The antibody Fv in this study covered a partly helical surface on the KH-like domain of the GTPase Der from Wolinella succinogenes. Along the helical part, aromatic side chains alternated with polar and charged ones, and the adjoining loop carried acidic residues on either side of a phenylalanine. All structures and outcomes described here were computed rather than measured at the bench.

Target sequence: RRIPTSILNKTIMEASARHPLPSDHGKIVRIYYATQYGVCPPQISLVMNRPNSLHFSYKRYVVNFLRDRFDFEGSPILIRARKRG

Starting Fv: VH: EVQLVESGAEVKKPGSSVKVSCKASGDTANIVKLSWVRQAPGQGLEWMGGILPVFGRTNYAQKFQGRVTITADESTSTAYMELSSLRSEDTAVYYCARRLYAEVTLYGFKRTGLVWGQGTTVTVSS VL: QSALTQPASVSGSLGQSVTISCTGSSSDIGYLKYVSWYQQHPGKAPNLMIYDTERASGVSNRFSGSKSGNTASLTISGLQAEDEADYYCSSYTSSRKLVFGGGTKLTVL

Binder residues carry the prefix H: for the heavy chain or L: for the light chain, and target residues have no prefix. Numbering is sequential along each chain and follows no antibody scheme.

At the start, CDR-H3 lay along the helical stretch from Tyr58 to Arg69, while CDR-H2 covered Phe70, Phe72 and the target's N-terminus. Basic side chains from both binder chains met Asp68, Asp71 and Glu73. Each step below was made on, and compared with, the parent sequence, meaning the best design up to that point.

## Step 1: H:V104F/H:Y107P

The CDR-H3 pair H:V104F/H:Y107P was predicted to weaken binding. H:Val104 had nestled among Tyr61, Asn64, Phe65 and Asp68, whereas H:Tyr107 only grazed Arg60. The variant could not be placed reliably on the target. Phenylalanine may have been too large for the valine's site, or proline may have bent the loop.

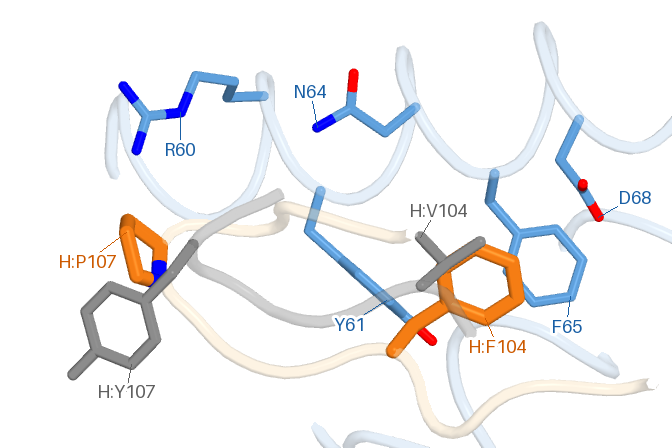
H:V104F/H:Y107P near Arg60, Tyr61, Asn64, Phe65 and Asp68, with old side chains in gray, new ones in orange and target residues in blue. Each close-up shows one of several predicted models, with close polar atoms joined by dashes; the text counts only contacts that most of the models share.

## Step 2: H:L52V/H:F55L

With H:L52V/H:F55L in CDR-H2, predicted affinity rose, and this variant became the parent sequence. H:Val52 still lay against Asp71, and H:Leu55 kept Ile3 and Phe70 while letting go of Arg1 and Phe72. Nearby, H:Arg57 escaped the like charge of Arg1, hydrogen-bonded to the backbone of Phe70 and Asp71, and reached Phe72, although L:Arg96 lost its salt bridge to Asp71. The smaller side chains perhaps let the loop settle more comfortably.

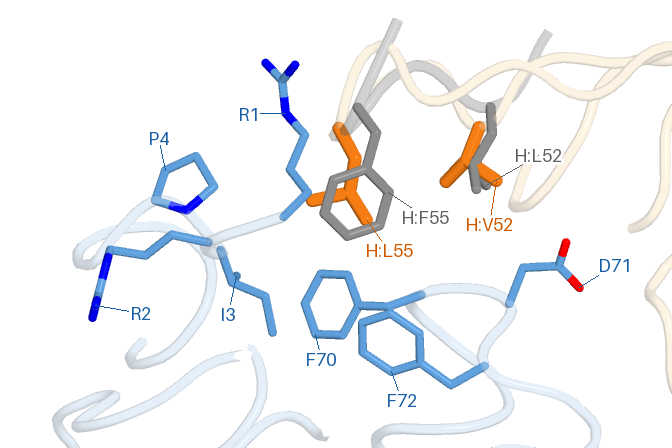
H:L52V/H:F55L beside Arg1, Ile3, Phe70, Asp71 and Phe72.

## Step 3: H:R57F/H:A102H

The modelled interface deteriorated with H:R57F/H:A102H. H:Phe57 rested on Arg1, giving up the arginine's backbone hydrogen bonds, its salt bridge to Asp71 and its contact with Phe72. In CDR-H3, H:His102 kept the alanine's contacts with Asp68 and added a hydrogen bond. That extra bond was not enough, and either substitution could have carried the cost.

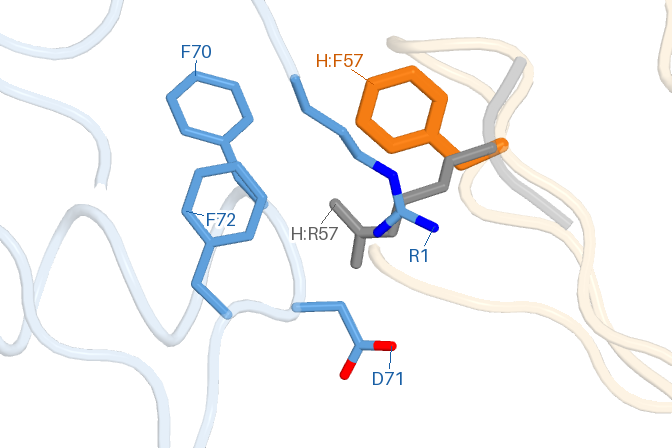
H:R57F with Arg1, Phe70, Asp71 and Phe72.

## Step 4: H:R57F/H:V104K

H:R57F/H:V104K made the Fv far less likely to bind, by the model. H:Arg57 had held the acidic loop and H:Val104 the helix, and with both replaced no dependable binding mode emerged. Burying a long, charged lysine beside Tyr61 and Phe65 would plausibly be costly, though its effect was not isolated.

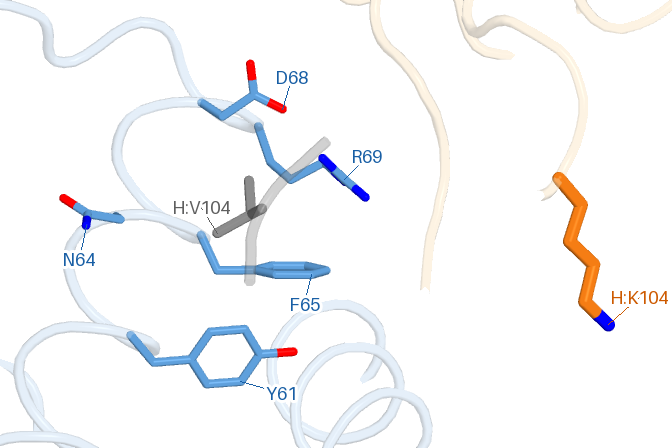
H:V104K laid onto the parent's pose, among Tyr61, Asn64, Phe65, Asp68 and Arg69.

## Step 5: H:T105M/H:L106N

After H:T105M/H:L106N in CDR-H3, predicted affinity fell sharply. H:Thr105 had only brushed His19 and Tyr61, but H:Leu106 had leaned on His19, Tyr58 and Tyr61. The variant's position on the target was uncertain. A small polar asparagine probably covered those rings poorly, and the methionine may have added to the damage.

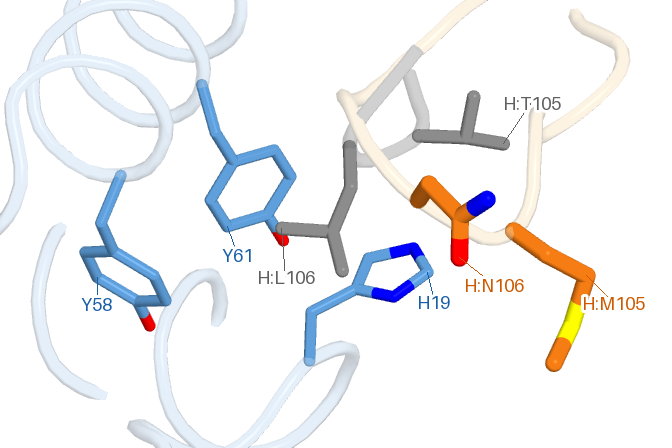
H:T105M/H:L106N next to His19, Tyr58 and Tyr61.

## Step 6: H:K33D/H:Y101D

Introducing aspartates through H:K33D/H:Y101D was expected to hurt badly. H:Lys33 in CDR-H1 had formed a salt bridge with Asp71, and H:Tyr101 in CDR-H3 had lain against Arg69. No trustworthy complex was obtained. The charge reversal opposite Asp71 suggested repulsion, and the other aspartate would also have faced a site rich in acids.

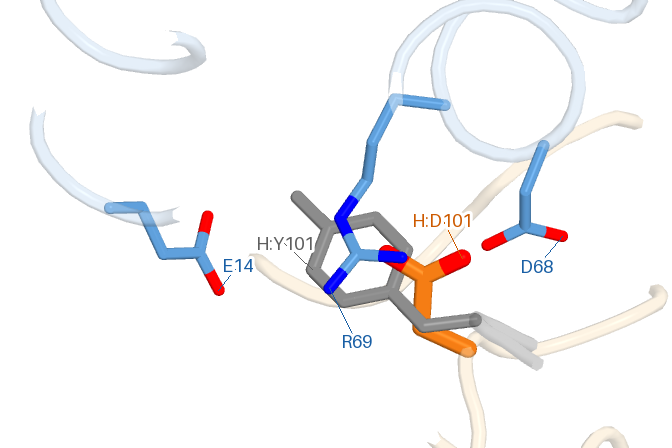
H:Y101D superimposed on the parent's pose, with Glu14, Asp68 and Arg69.

## Step 7: H:V54W/H:T105I

H:V54W/H:T105I was predicted to weaken binding greatly. H:Val54 in CDR-H2 had fitted against Ile7 and Phe70, while H:Thr105 hardly met the target. The model found no convincing arrangement for the variant. Crowding by the bulky tryptophan was a reasonable explanation, but the isoleucine could not be excluded.

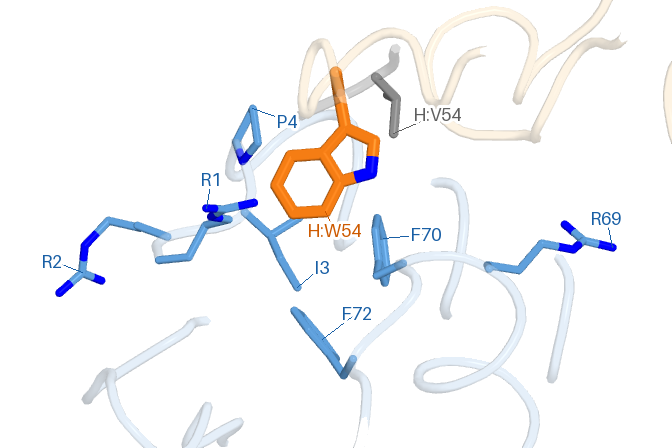
H:V54W near Ile3, Pro4, Arg69, Phe70 and Phe72.

## Step 8: H:Y101P/L:R96K

The modelled interface improved with H:Y101P/L:R96K, and both substitutions entered the parent sequence. H:Pro101 kept the contact with Arg69, and the backbone of neighbouring H:Ala102 gained a hydrogen bond to that residue. In CDR-L3, L:Lys96 still touched Asp71 and Phe72 but no longer lay against Glu73. Proline restricts the backbone and may have held CDR-H3 in a shape suited to the new bond, although the gain belonged to the pair.

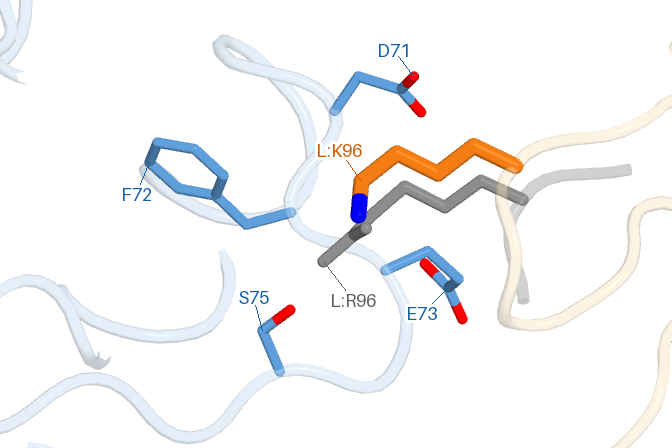
L:R96K beside Asp71, Phe72, Glu73 and Ser75.

## Step 9: H:V32P

Predicted affinity was about the same with H:V32P in CDR-H1, so the parent sequence stood. Proline touched Arg69 as valine had. The bond from H:Ala102 to Arg69 disappeared at no evident cost, which suggested that it was not decisive alone.

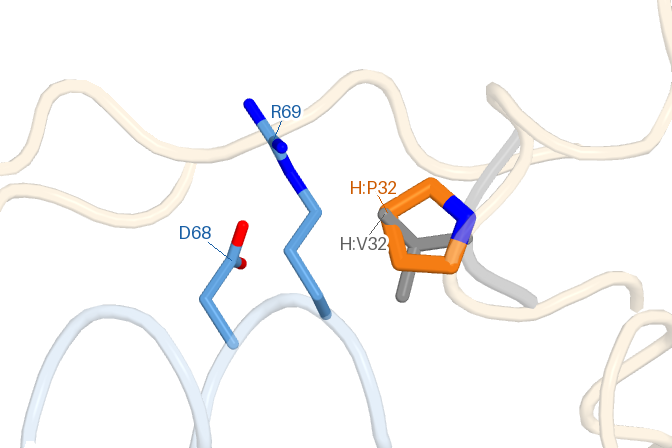
H:V32P with Asp68 and Arg69.

## Step 10: H:P101D

The single substitution H:P101D left the Fv much less likely to bind, by the model. Aspartate traded proline's packing against Arg69 for salt bridges with Arg18 and Arg69, and H:Ala102 lost its bond to Arg69. These contacts did not explain so large a drop. The cost of stripping water from a carboxylate, the nearness of Asp68 or a looser backbone may have outweighed the ion pairs.

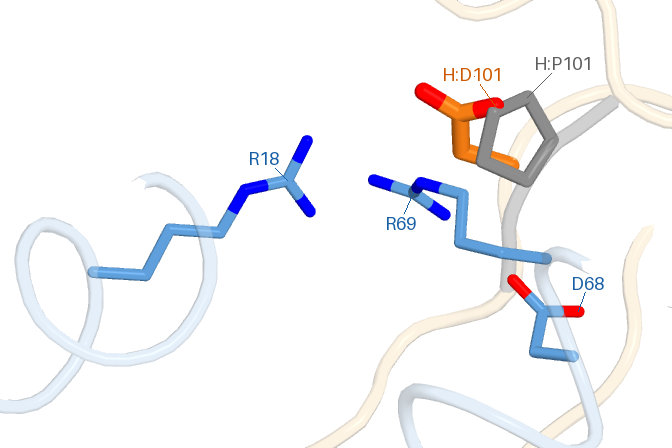
H:P101D among Arg18, Asp68 and Arg69.

## Step 11: H:P101Q/H:L106Q

Placing glutamines in CDR-H3 with H:P101Q/H:L106Q was expected to hurt. H:Gln101 touched Phe65 and hydrogen-bonded to Arg69, while H:Gln106 left Tyr58 and Tyr61 for Ser57 and made backbone hydrogen bonds to Arg60 and Asn64. Further polar contacts appeared elsewhere, though H:Ala102 lost its bond to Arg69. Such bonds compete with water, and they apparently did not repay the loss of proline and leucine.

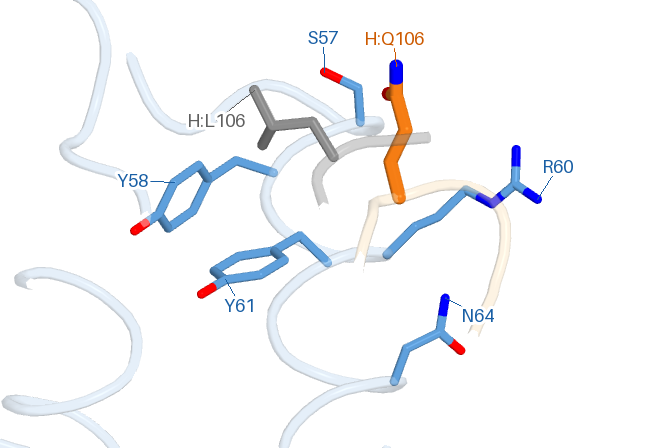
H:L106Q near Ser57, Tyr58, Arg60, Tyr61 and Asn64.

## Step 12: H:V104I/L:K96R

H:V104I/L:K96R left the modelled interface essentially level and was not adopted. Isoleucine occupied the valine's site on the helix but lacked its backbone hydrogen bond to His19, a residue that H:Thr105 now leaned on. The restored L:Arg96 touched Glu73 instead of Phe72. Unless opposing effects cancelled, both positions tolerated a conservative exchange, hinting that proline had mattered more in step 8.

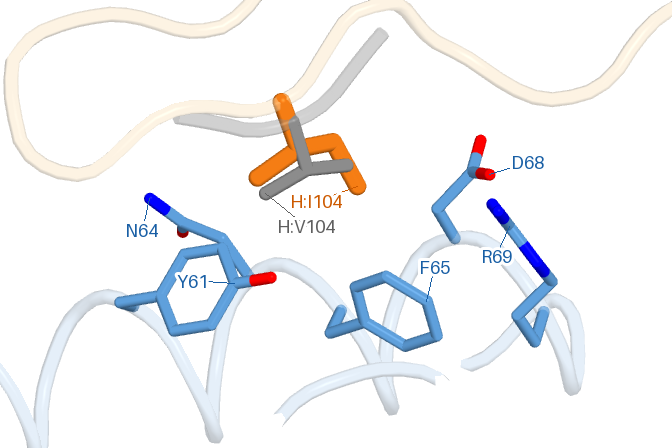
H:V104I against Tyr61, Asn64, Phe65, Asp68 and Arg69.

## Step 13: H:F109V

H:F109V in CDR-H3 was predicted to strengthen binding and joined the parent sequence. Valine kept the phenylalanine's contact with Asn64, and H:Thr105 came to rest on His19. The aromatic ring was evidently dispensable, and a compact side chain may have let the loop seat better. The His19 contact was unlikely to be the whole explanation, having also appeared in step 12.

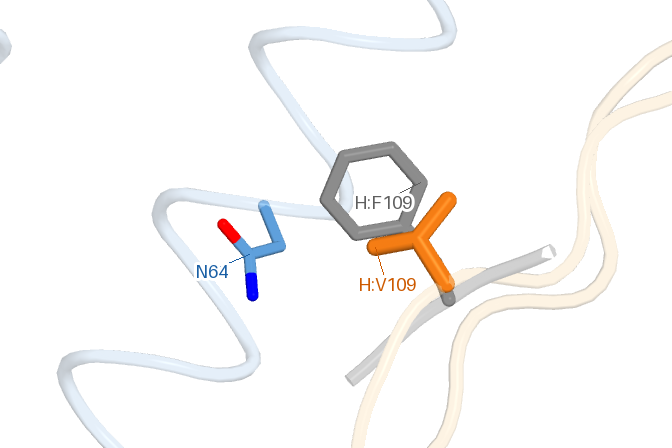
H:F109V beside Asn64.

## Step 14: H:R99L/H:L106F

Predicted affinity fell steeply with H:R99L/H:L106F in CDR-H3. H:Arg99 had gripped Asp68 through a salt bridge and a hydrogen bond to its backbone, whereas leucine made no lasting contact. H:Phe106 retained His19, Tyr58 and Tyr61, and L:Lys96 slipped off Phe72. The contacts pointed to the missing arginine, without clearing the phenylalanine.

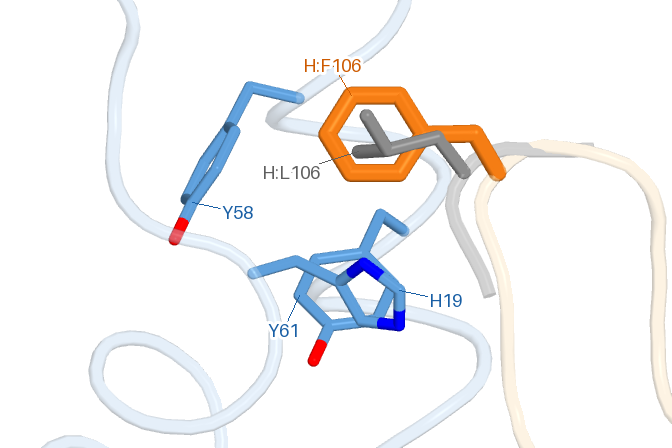
H:L106F with His19, Tyr58 and Tyr61.

## Step 15: H:R99K/H:R111Y

By the model, an Fv carrying H:R99K/H:R111Y in CDR-H3 was less likely to bind. H:Lys99 preserved the salt bridge to Asp68 but not the bond to its backbone, and H:Tyr111 offered nothing in place of the salt bridge to Glu73. Added packing in CDR-H2 did not compensate. Arginine's broad guanidinium group can reach a side chain and backbone together, so charge alone may have been insufficient, though the loss at Glu73 could equally have been responsible.

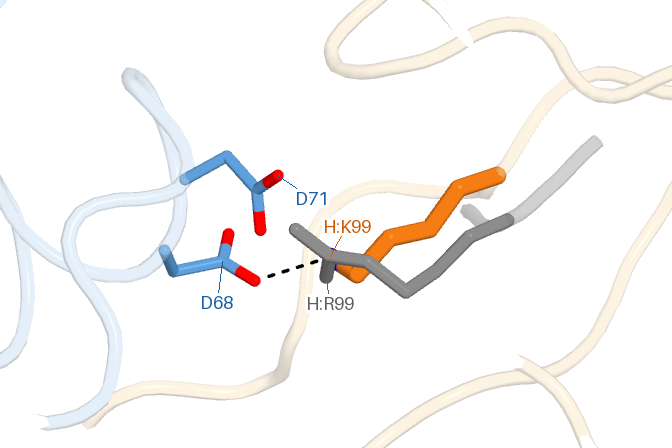
H:R99K near Asp68 and Asp71.

## Step 16: H:R57V

H:R57V made no appreciable difference to predicted binding and was set aside. Valine touched only Arg1, abandoning the arginine's interactions with Phe70, Asp71 and Phe72. Meanwhile H:Leu55 took up Phe72, and L:Lys96 left that ring and hydrogen-bonded to the backbone of Asp71. Neighbours seemingly compensated, so a well-connected residue proved replaceable in the model.

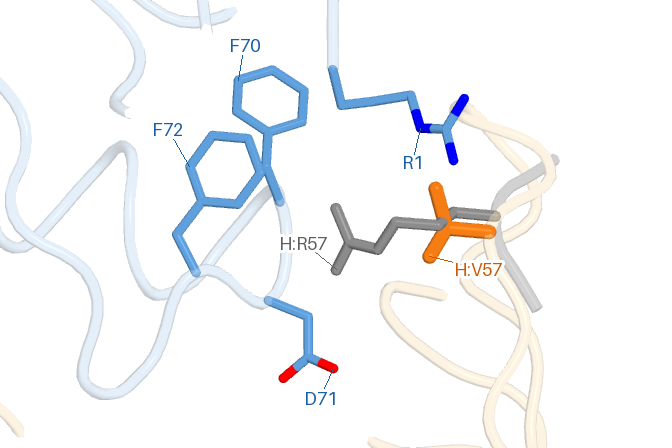
H:R57V beside Arg1, Phe70, Asp71 and Phe72.

## Step 17: H:R99H/H:V104I

With H:R99H/H:V104I, the modelled interface deteriorated severely. The shorter, mostly neutral histidine lost hold of Asp68, and both H:Pro101 and H:Ala102 parted from Arg69, despite extra packing by CDR-H2. H:Ile104 kept the valine's partners and also touched Asp68. Because isoleucine had seemed tolerated in step 12, removal of H:Arg99 was the likelier cause.

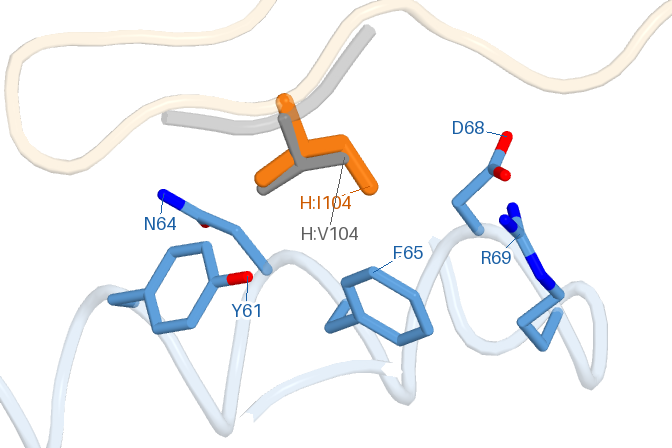
H:V104I amid Tyr61, Asn64, Phe65, Asp68 and Arg69.

## Step 18: H:A29S

H:A29S in CDR-H1 was expected neither to help nor to hurt, and the parent sequence was retained. Neither alanine nor serine engaged the target consistently, so the added hydroxyl had no partner there.

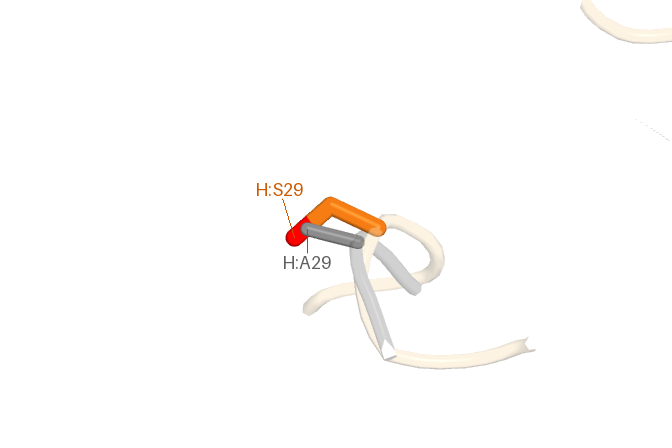
H:A29S, with no target residue close enough to be drawn.

## What the predictions favored

The best design overall was the parent sequence from step 13, carrying H:L52V/H:F55L/H:Y101P/H:F109V/L:R96K. Its interface was modelled with confidence, and it ranked far above the start in predicted binding.

Final Fv: VH: EVQLVESGAEVKKPGSSVKVSCKASGDTANIVKLSWVRQAPGQGLEWMGGIVPVLGRTNYAQKFQGRVTITADESTSTAYMELSSLRSEDTAVYYCARRLPAEVTLYGVKRTGLVWGQGTTVTVSS VL: QSALTQPASVSGSLGQSVTISCTGSSSDIGYLKYVSWYQQHPGKAPNLMIYDTERASGVSNRFSGSKSGNTASLTISGLQAEDEADYYCSSYTSSKKLVFGGGTKLTVL

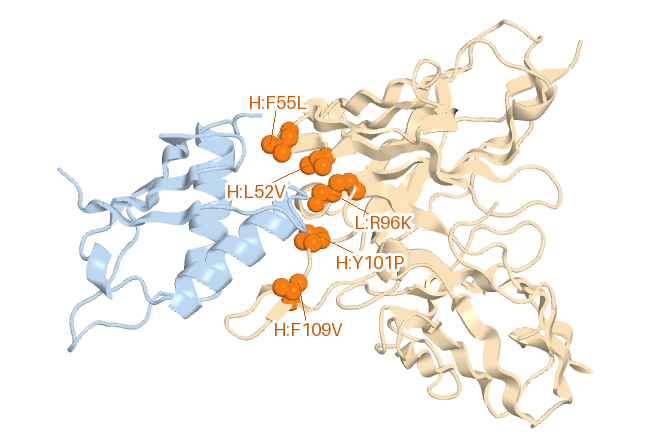
The whole final complex, with the target in pale blue, the binder in pale orange and side chains that differ from the start as orange spheres.

Along the helical surface, the predictions favored modest nonpolar side chains: valine or isoleucine at H:104 against Tyr61 and Phe65, leucine at H:106 over His19, Tyr58 and Tyr61, valine at H:109 by Asn64, and proline at H:101 against Arg69. CDR-H2 showed a similar preference, with H:Val52 on Asp71 and H:Val54 and H:Leu55 around Phe70.

For the target's acids, the model preferred basic partners. The strongest case was for arginine at H:99, facing Asp68, since every variant lacking it ranked lower. H:Lys33 on Asp71 and H:Arg111 on Glu73 also looked worth keeping, although all of these were changed only in pairs. There was more freedom at H:29, H:32 and H:57, which accepted serine, proline and valine respectively.

The predictions argued most directly against aspartate at H:101. Paired substitutions also cautioned against an acid at H:33, tryptophan at H:54, phenylalanine at H:57, aromatic or charged residues at H:104, and polar amides at H:106. On this surface, compact side chains that preserved the existing fit generally fared better in the model than added bulk or extra polar contacts.